Biochemist: The target is a ketosteroid isomerase from the Bacteroidota/Chlorobiota group: MCIRDRYMTVALGCDFGKMRQMVHQQYSYTGGDGQRREGPEVSTQTAEMYTNAFPDLKFEIKRMHSIGDTVVTEFIAHGTHRGELMGIEPTNRMVSVPVCNITEFRDEKIYSEREYFDNLLLMQQLGVEVGHAHA

The starting binder is a nanobody: QVQLQESGGGLVQPGGSLRLSCAASGSNIRLSYRGWYRQDPGKGRELVALIYDDGILLYAGSVKGRFTISRDNAKNTVYLEMSSLKPEDTAVYYCNAAYYEGFFVKERFWGQGTQVTVSS

Here is the predicted structure of the unmutated complex.
């Protein structure tokens, strides 16, 4: 609980050096695209992506549950789209997206994060619709 | 250096159709996405459609169901099929391409723009 809360605060403050110290060398992240990415650098790259896109990003924590080495955090991510996000130039639209984050700890460090949120909701709030090319 | 060549703009009546093309040439850089933005004088640049290397498509909500982006990888060309055109679609349409380094666009490329005018 304290470690997870501190990690979120450090990430929002863009202290990527401290973030790197808090994650395991075998850290992995799975986010909105469902793709697992490995390496401690992914933690800071992910945080940099979102804080650049939403410089006023803040988290409204709704629930936090701990079971063993796992913490489940339900929160609302709030922000204004003022920087590039995955090729989408700033729309200046506000977003509020419910997120469920599953954080697993190993050796008193963050070993993995899996984030679940409705990426279509995010895109709709940005004024964008999502589809797939048919090969 | 990637170069983008646009074609297909013009004058069309409301309800009409146009097809924009954008051919990419130059350096053998794998592009992460390609697509179209548009700009009307006195307004900001607006996303129209993007197609990502993995096949994900994005559309502005204002063009959903009327515009279709597609690609021909053998020709390094992306297309924008525009149908049911409205006067508010009048703009300069810019072909856009980019590639990522990490999570950020490392380089972004733009075409010269092609005018689409929808008026009766």
């Amino acid at each position: 609980m304290c470690i997870r809360d501190r990690y979120m605060t450090v990430a929002l403050g863009c202290d990527f050096g401290k973030m790197r110290q808090m994650v395991h060398q075998q850290y992995s992240y799975t986010g909105g695209d469902g793709q697992r990415r490995e390496g401690p650098e992914v933690s800071t790259q992910t945080a940099e992506m979102y804080t650049n896109a939403f410089p006023d990003l803040k988290f409204e924590i709704k629930r936090m549950h701990s079971i063993g080495d796992t913490v489940v955090t339900e929160f609302i991510a709030h922000g204004t789209h003022r920087g590039e996000l995955m090729g989408i130039e700033p729309t200046n639209r506000m977003v509020s997206v419910p997120v469920c984050n599953i954080t697993e700890f190993r050796d008193e460090k963050i070993y993995s994060e899996r984030e679940y949120f409705d990426n279509l909701l995010l895109m709709q709030q940005l004024g964008v619709e999502v589809g797939h090319a048919h090969a | 250096q990637v170069q983008l060549q646009e074609s297909g703009g013009g004058l069309v009546q409301p309800g009409g159709s146009l097809r924009l093309s954008c051919a990419a040439s130059g350096s053998n850089i794998r592009l992460s996405y390609r697509g179209w933005y548009r700009q009307d004088p006195g307004k900001g640049r607006e996303l129209v459609a993007l197609i990502y290397d993995d096949g994900i498509l994005l559309y502005a909500g204002s063009v959903k169901g009327r515009f279709t982006i597609s690609r021909d990888n053998a020709k390094n060309t992306v297309y924008l099929e525009m149908s049911s055109l409205k006067p508010e679609d009048t703009a300069v349409y810019y072909c856009n391409a980019a590639y990522y380094e990490g999570f950020f666009v490392k380089e972004r490329f733009w075409g010269q723009g092609t005018q689409v005018t929808v008026s009766s």

Where do they meet?

Structural biologist: Every structure and effect on binding here is a computational prediction, not a measurement. Numbering runs sequentially along each chain, without an antibody scheme. The nanobody's CDR2 pairs backbone to backbone with the target's tail, around Glu129 to Ala133. Side chains from the CDRs and framework surround the target's loop from Glu84 to Glu89, while CDR3 also reaches the target's Arg37 and the helix bearing Gln45, Thr46 and Met49.

Biochemist: Each round is compared with the best design so far, the parent sequence. What does the swap Val105→Arg do?

Structural biologist: Val105, in CDR3, rests against the target's Glu84. The swap is predicted to stabilize the complex and is carried forward. Arginine forms a salt bridge with Glu84, so complementary charge probably helps, though other contacts also appear, including a bridge from the binder's Lys64 to the target's Glu129.

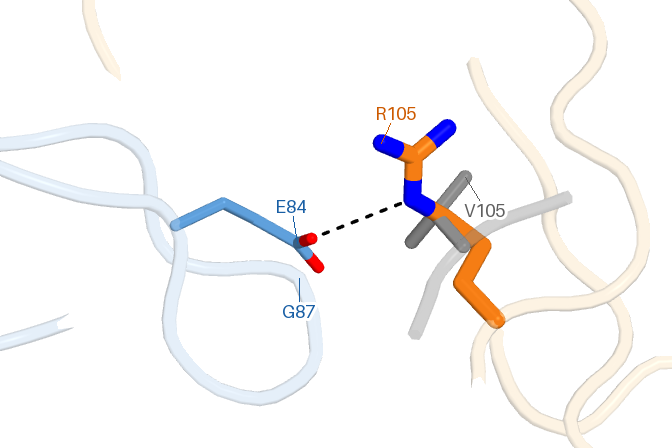
Val105→Arg near the target's Glu84 and Gly87, with the old side chain gray, the new one orange and target residues blue. Here and below, any dashes link polar atoms that lie close in one sampled model; a bond that most other predictions lack is treated as absent in the text.

Biochemist: And Tyr33→Thr + Ile51→Phe + Asp54→Tyr + Arg105→Gln?

Structural biologist: Tyr33, in CDR1, lies against the target's Gly87. In CDR2, Ile51 and Asp54 only graze its Ala133 and His132, while Arg105 bridges to Glu84. Predicted stability is essentially unchanged, so the parent stays. The first three replacements make no lasting contact, and Gln105 merely brushes Glu84. Either the lost interactions are dispensable here or the swaps offset one another.

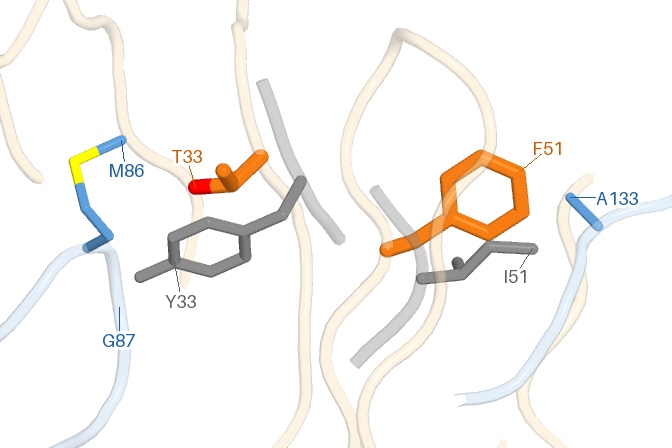
Tyr33→Thr and Ile51→Phe, with the target's Met86, Gly87 and Ala133.

Biochemist: What about Tyr33→Gly + Leu57→Tyr + Phe103→Glu + Phe104→Leu?

Structural biologist: Tyr33 covers the target's Gly87, and Leu57, in CDR2, lines its Gly131 to Ala133. In CDR3, Phe103 meets the target's Tyr29, Arg37, Thr46 and Met49, and Phe104 its Gln45. The set is predicted to destabilize the complex severely, leaving no reliable binding geometry. Stripping several aromatic rings may contribute, but no single swap can be blamed.

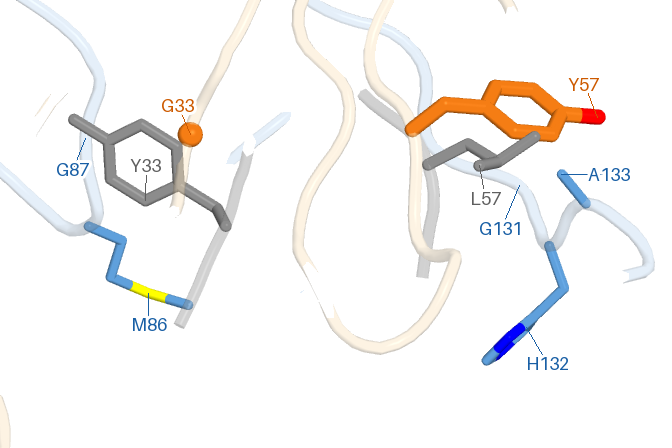
Leu57→Tyr and Tyr33→Gly, with the target's Met86, Gly87 and Gly131 to Ala133.

Biochemist: How does Phe103→His fare?

Structural biologist: Phe103 spreads across the target's Tyr29, Arg37, Thr46 and Met49. Histidine is predicted to destabilize the complex. It hydrogen-bonds to Arg37 and keeps Met49, but loses Tyr29 and Thr46. The new bond apparently cannot replace the coverage of a larger, less polar ring.

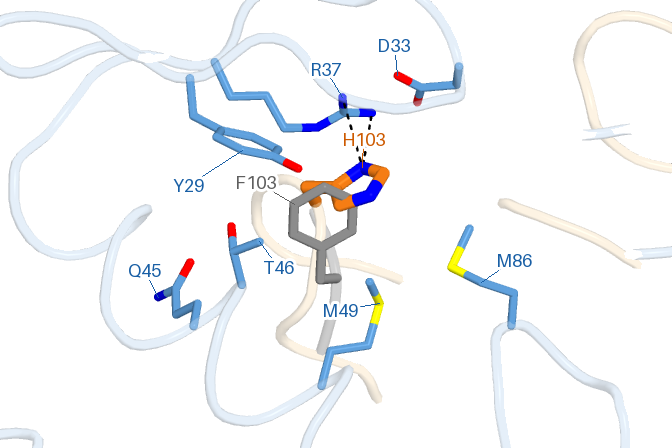
Phe103→His among target residues including Tyr29, Arg37, Thr46 and Met49.

Biochemist: And Leu57→Tyr by itself?

Structural biologist: Leu57 makes a backbone hydrogen bond with the target's Gly131 and nestles along Gly131, His132 and Ala133. The prediction is a destabilized complex. Tyrosine retains all those contacts, so they don't explain the result. The binder's Leu47 does lose the target's Val128, perhaps because the bulkier ring shifts the fit.

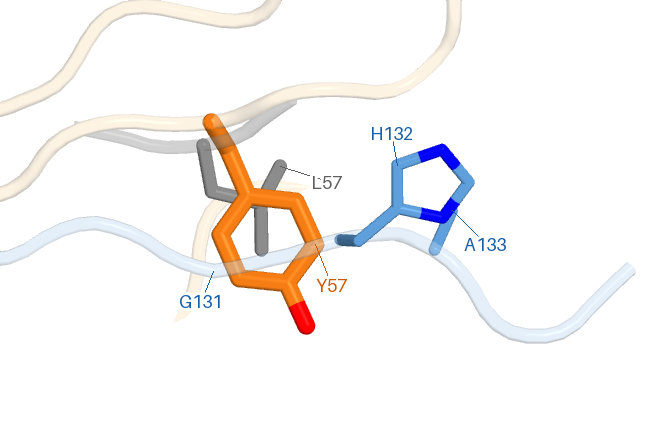
Leu57→Tyr beside the target's Gly131, His132 and Ala133.

Biochemist: What happens with Asp54→Ser?

Structural biologist: Asp54 just skims the target's His132. The swap leaves predicted stability about level and is not adopted. Serine finds no steady partner, and the bridge from the binder's Lys64 to the target's Glu129 lapses without evident cost. Position 54 seems peripheral.

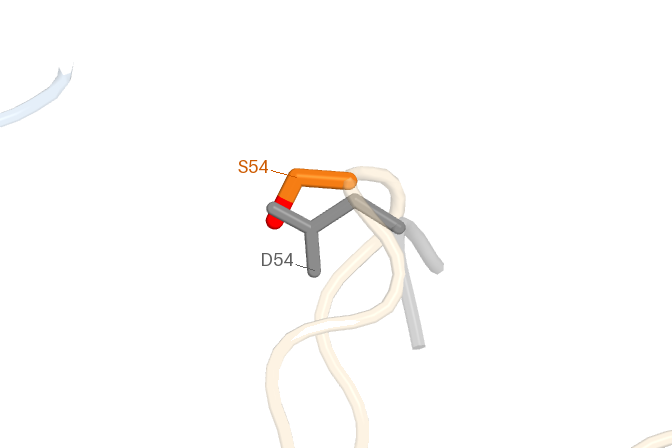
Asp54→Ser, with no target residue near enough to draw.

Biochemist: Next is Leu58→Arg.

Structural biologist: Leu58, in CDR2, sits among the target's Ile88, Met123, Val128 and Val130. Arginine is predicted to destabilize the complex. It keeps only Met123 and Val128, and the backbone bond between the binder's Gly61 and the target's Gly127 disappears. This hydrophobic patch probably offers a charged group little compensation for leaving water.

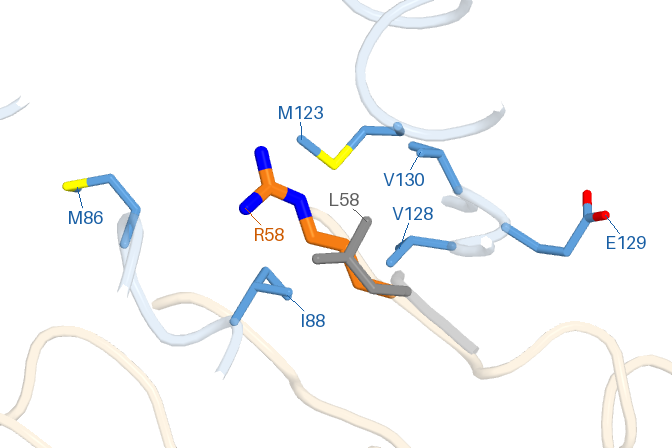
Leu58→Arg among target residues including Ile88, Met123, Val128 and Val130.

Biochemist: What does Tyr100→Lys do?

Structural biologist: Tyr100, in CDR3, leans on the target's Met86 and hydrogen-bonds to its Glu84 and Gly87 backbone. This swap is predicted to stabilize the complex greatly, giving a new parent sequence. Yet lysine makes no persistent target contact. Elsewhere, the binder's Phe104 gains the target's Thr46 and Met49, while Phe103 loses Met49. Removing the ring may let CDR3 settle differently, but the contacts don't account for so large a gain.

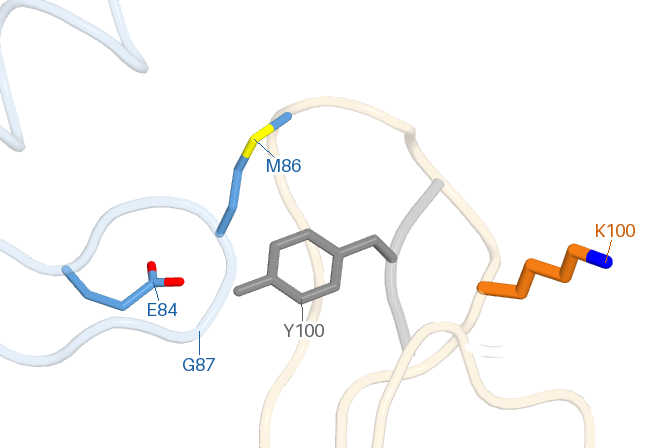
Tyr100→Lys, with the target's Glu84, Met86 and Gly87.

Biochemist: And Tyr59→Thr + Phe103→Tyr + Phe104→Tyr + Arg105→Pro?

Structural biologist: Tyr59, in CDR2, bonds backbone to backbone with the target's Glu129. In this parent, Phe103 touches the target's Asp33 and Arg37, Phe104 covers its Gln45, Thr46 and Met49, and Arg105 only brushes its Glu48. Together the swaps are predicted to stabilize the complex, and all are carried forward.

Thr59 preserves the backbone bond. Tyr103 contacts Arg37 and Val42 and hydrogen-bonds to the target's Glu38 backbone. Tyr104 keeps the helix contacts, adds Arg37 and hydrogen-bonds to Thr46, while Pro105 meets the target's Met86. Tyrosine plausibly suits this partly polar surface, and proline may stiffen the loop, but the credit cannot be divided.

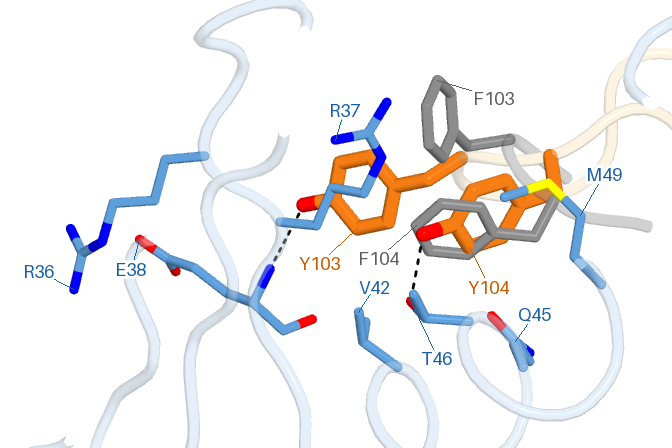
Phe104→Tyr and Phe103→Tyr, with target residues including Arg37, Glu38, Val42, Thr46 and Met49.

Biochemist: What about Tyr33→Asn?

Structural biologist: Tyr33 still lies over the target's Gly87. Asparagine is predicted to destabilize the complex sharply, and no dependable pose emerges. A ring can lie flat against glycine's exposed backbone, which a short amide may do poorly. Still, threonine is tolerated alongside other swaps in an earlier parent, so the need probably depends on context.

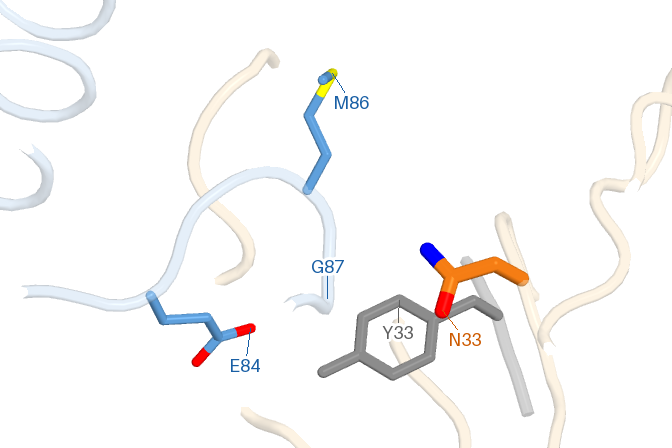
Tyr33→Asn, with the target's Glu84, Met86 and Gly87.

Biochemist: Then Tyr52→Thr + Leu58→Lys + Tyr103→Phe + Pro105→Ala?

Structural biologist: Tyr52, in CDR2, touches the target's Met86 and hydrogen-bonds to its backbone. Leu58 meets the target's Ile88, Val128 and Val130, Tyr103 its Arg37, Glu38 and Val42, and Pro105 its Met86. A large destabilization is predicted, with no trustworthy placement of the binder. Charge at position 58 echoes the arginine result, but any of these swaps could contribute.

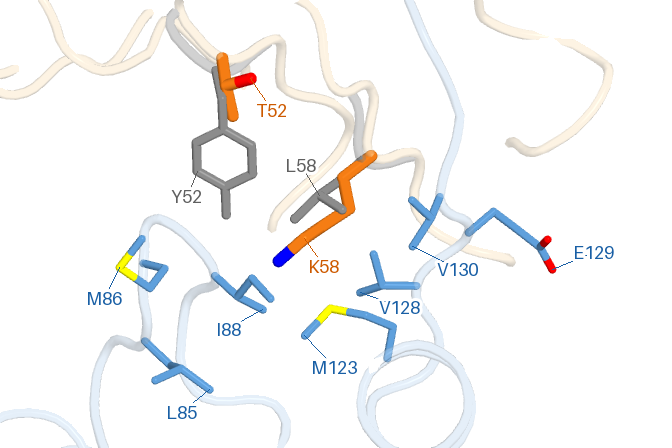
Leu58→Lys and Tyr52→Thr overlaid on the parent's pose, with target residues including Met86, Ile88, Val128 and Val130.

Biochemist: How about Tyr33→Glu + Tyr52→Glu + Leu58→Ile + Tyr104→Lys?

Structural biologist: The original residues engage, respectively, the target's Gly87, its Met86, its hydrophobic patch, and its Arg37 and helix. The combination is predicted to destabilize the complex heavily, and the pose becomes uncertain. Glutamates near the target's acidic Glu84 and Glu89, or lysine near Arg37, might be repelled, although these effects cannot be separated.

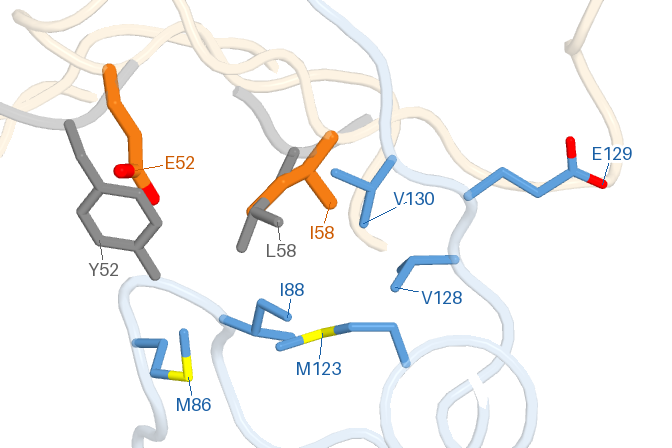
Leu58→Ile and Tyr52→Glu, with target residues including Met86, Ile88, Val128 and Val130.

Biochemist: What does Ile56→Leu do?

Structural biologist: Ile56, in CDR2, lightly touches the target's Val130, Gly131 and His132. The predicted effect is neutral, so the parent stands. Leucine fits more closely against Val130 and His132, but the two similar hydrophobic side chains apparently serve equally well.

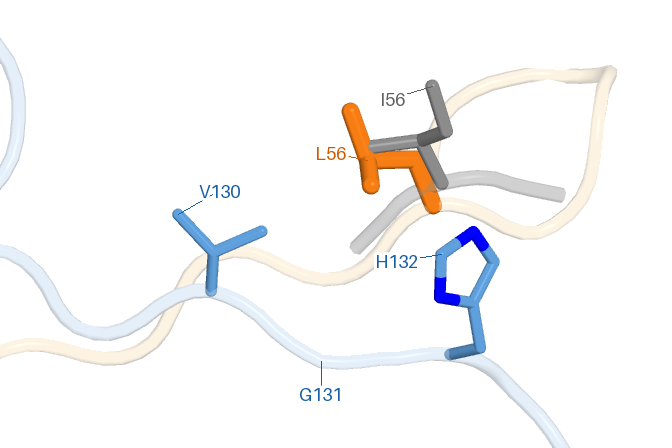
Ile56→Leu beside the target's Val130, Gly131 and His132.

Biochemist: And Gly55→Ser?

Structural biologist: Gly55, in CDR2, forms a backbone hydrogen bond with the target's Ala133. Serine is predicted to destabilize the complex drastically, with no convincing pose. Glycine allows backbone angles that other residues resist, so this turn may need it, or may simply lack room for a side chain.

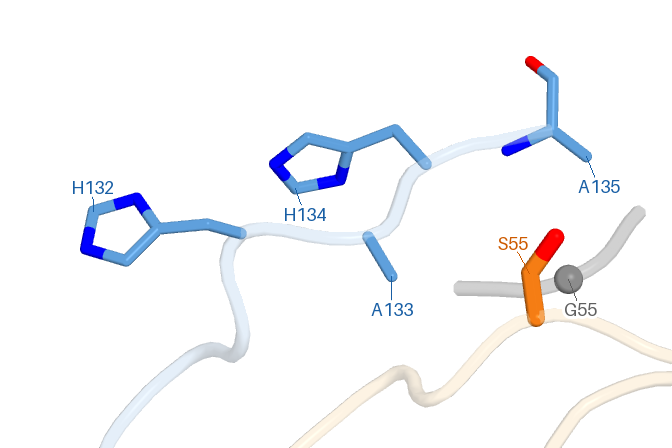
Gly55→Ser, with the target's His132 to Ala135.

Biochemist: What about Tyr33→Trp + Tyr52→Phe + Tyr104→Glu + Pro105→Ile?

Structural biologist: Tyr33 covers the target's Gly87, Tyr52 and Pro105 its Met86, and Tyr104 its Arg37 and helix. The set is predicted to destabilize the complex. Trp33 spans Met86 and Gly87, but Phe52, lacking the hydroxyl, loses the hydrogen bond and scarcely reaches Met86. Glu104 and Ile105 only graze the target's Gln45 and Glu84, and the binder's Lys100 nears the like-charged target Arg37. These drawbacks probably outweigh any benefit from tryptophan.

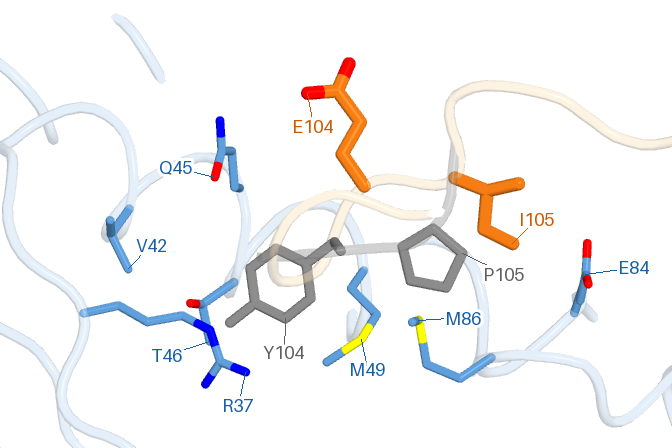
Tyr104→Glu and Pro105→Ile, with target residues including Arg37, Gln45, Glu84 and Met86.

Biochemist: How does Tyr104→Ser fare?

Structural biologist: Tyr104 lies across the target's Arg37, Gln45, Thr46 and Met49, hydrogen-bonding to Thr46. With serine, the complex is predicted to be destabilized. Only the Gln45 contact survives. The binder's Tyr103 moves toward the helix, abandoning Glu38 and Val42, and Pro105 leaves Met86. The large ring seems to position its neighbours as well as cover the helix.

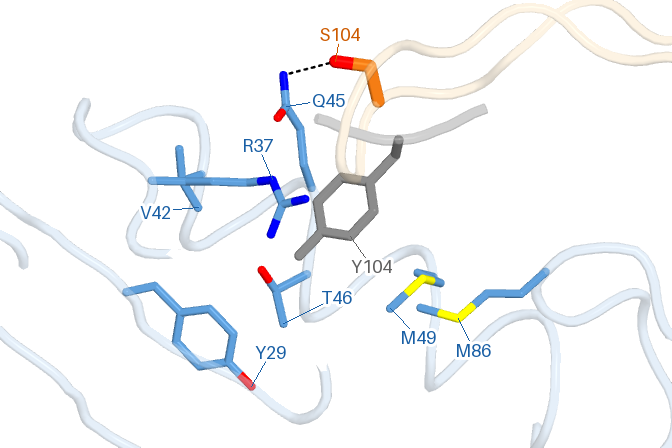
Tyr104→Ser, with target residues including Arg37, Gln45, Thr46 and Met49.

Biochemist: And Tyr52→Asn?

Structural biologist: Tyr52 presses against the target's Met86 and bonds to its backbone. Asparagine is predicted to destabilize the complex profoundly, leaving no credible pose. It can donate a hydrogen bond, but probably lacks the reach and ring surface to do both jobs.

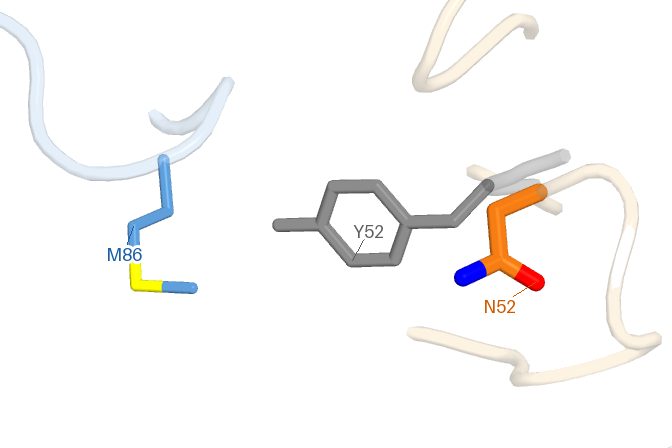
Tyr52→Asn beside the target's Met86.

Biochemist: Which design comes out best overall?

Structural biologist: The one carrying Tyr59→Thr + Tyr100→Lys + Phe103→Tyr + Phe104→Tyr + Val105→Pro relative to the start. Its modelled interface is confident, and the complex is predicted to be far more stable.

Its sequence is: QVQLQESGGGLVQPGGSLRLSCAASGSNIRLSYRGWYRQDPGKGRELVALIYDDGILLTAGSVKGRFTISRDNAKNTVYLEMSSLKPEDTAVYYCNAAYKEGYYPKERFWGQGTQVTVSS

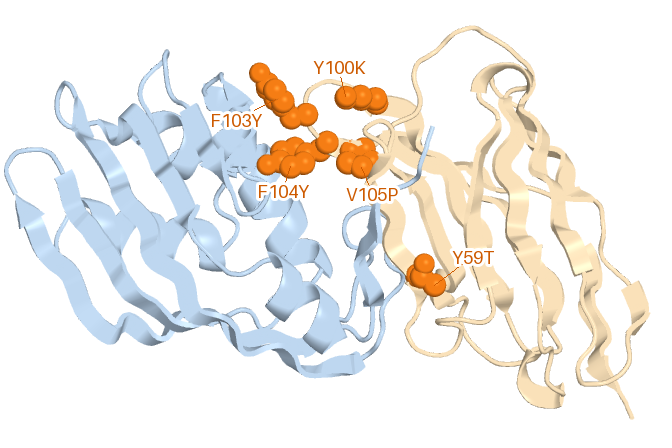
The whole final complex, with the target pale blue, the binder pale orange and side chains that differ from the start as orange spheres.

Biochemist: So what does this target want from a binder?

Structural biologist: The predictions favor a CDR2 that pairs with the target's tail, with glycine at binder position 55, leucine over tyrosine at 57, and an uncharged Leu58 in the hydrophobic patch. They favor the binder's Tyr33 and Tyr52 against the target's Gly87 and Met86, supported by framework Tyr37 on that loop and Arg108 bridging to the target's Glu89. In CDR3, they favor lysine over tyrosine at 100 and large aromatics at 103 and 104 against the target's Arg37 and helix, with tyrosines and Pro105 the best combination seen. Binder positions 54 and 56 look more forgiving. The predictions argue against charge at 58, a side chain at 55, asparagine at 33 or 52, and smaller polar replacements for the rings at 103 and 104.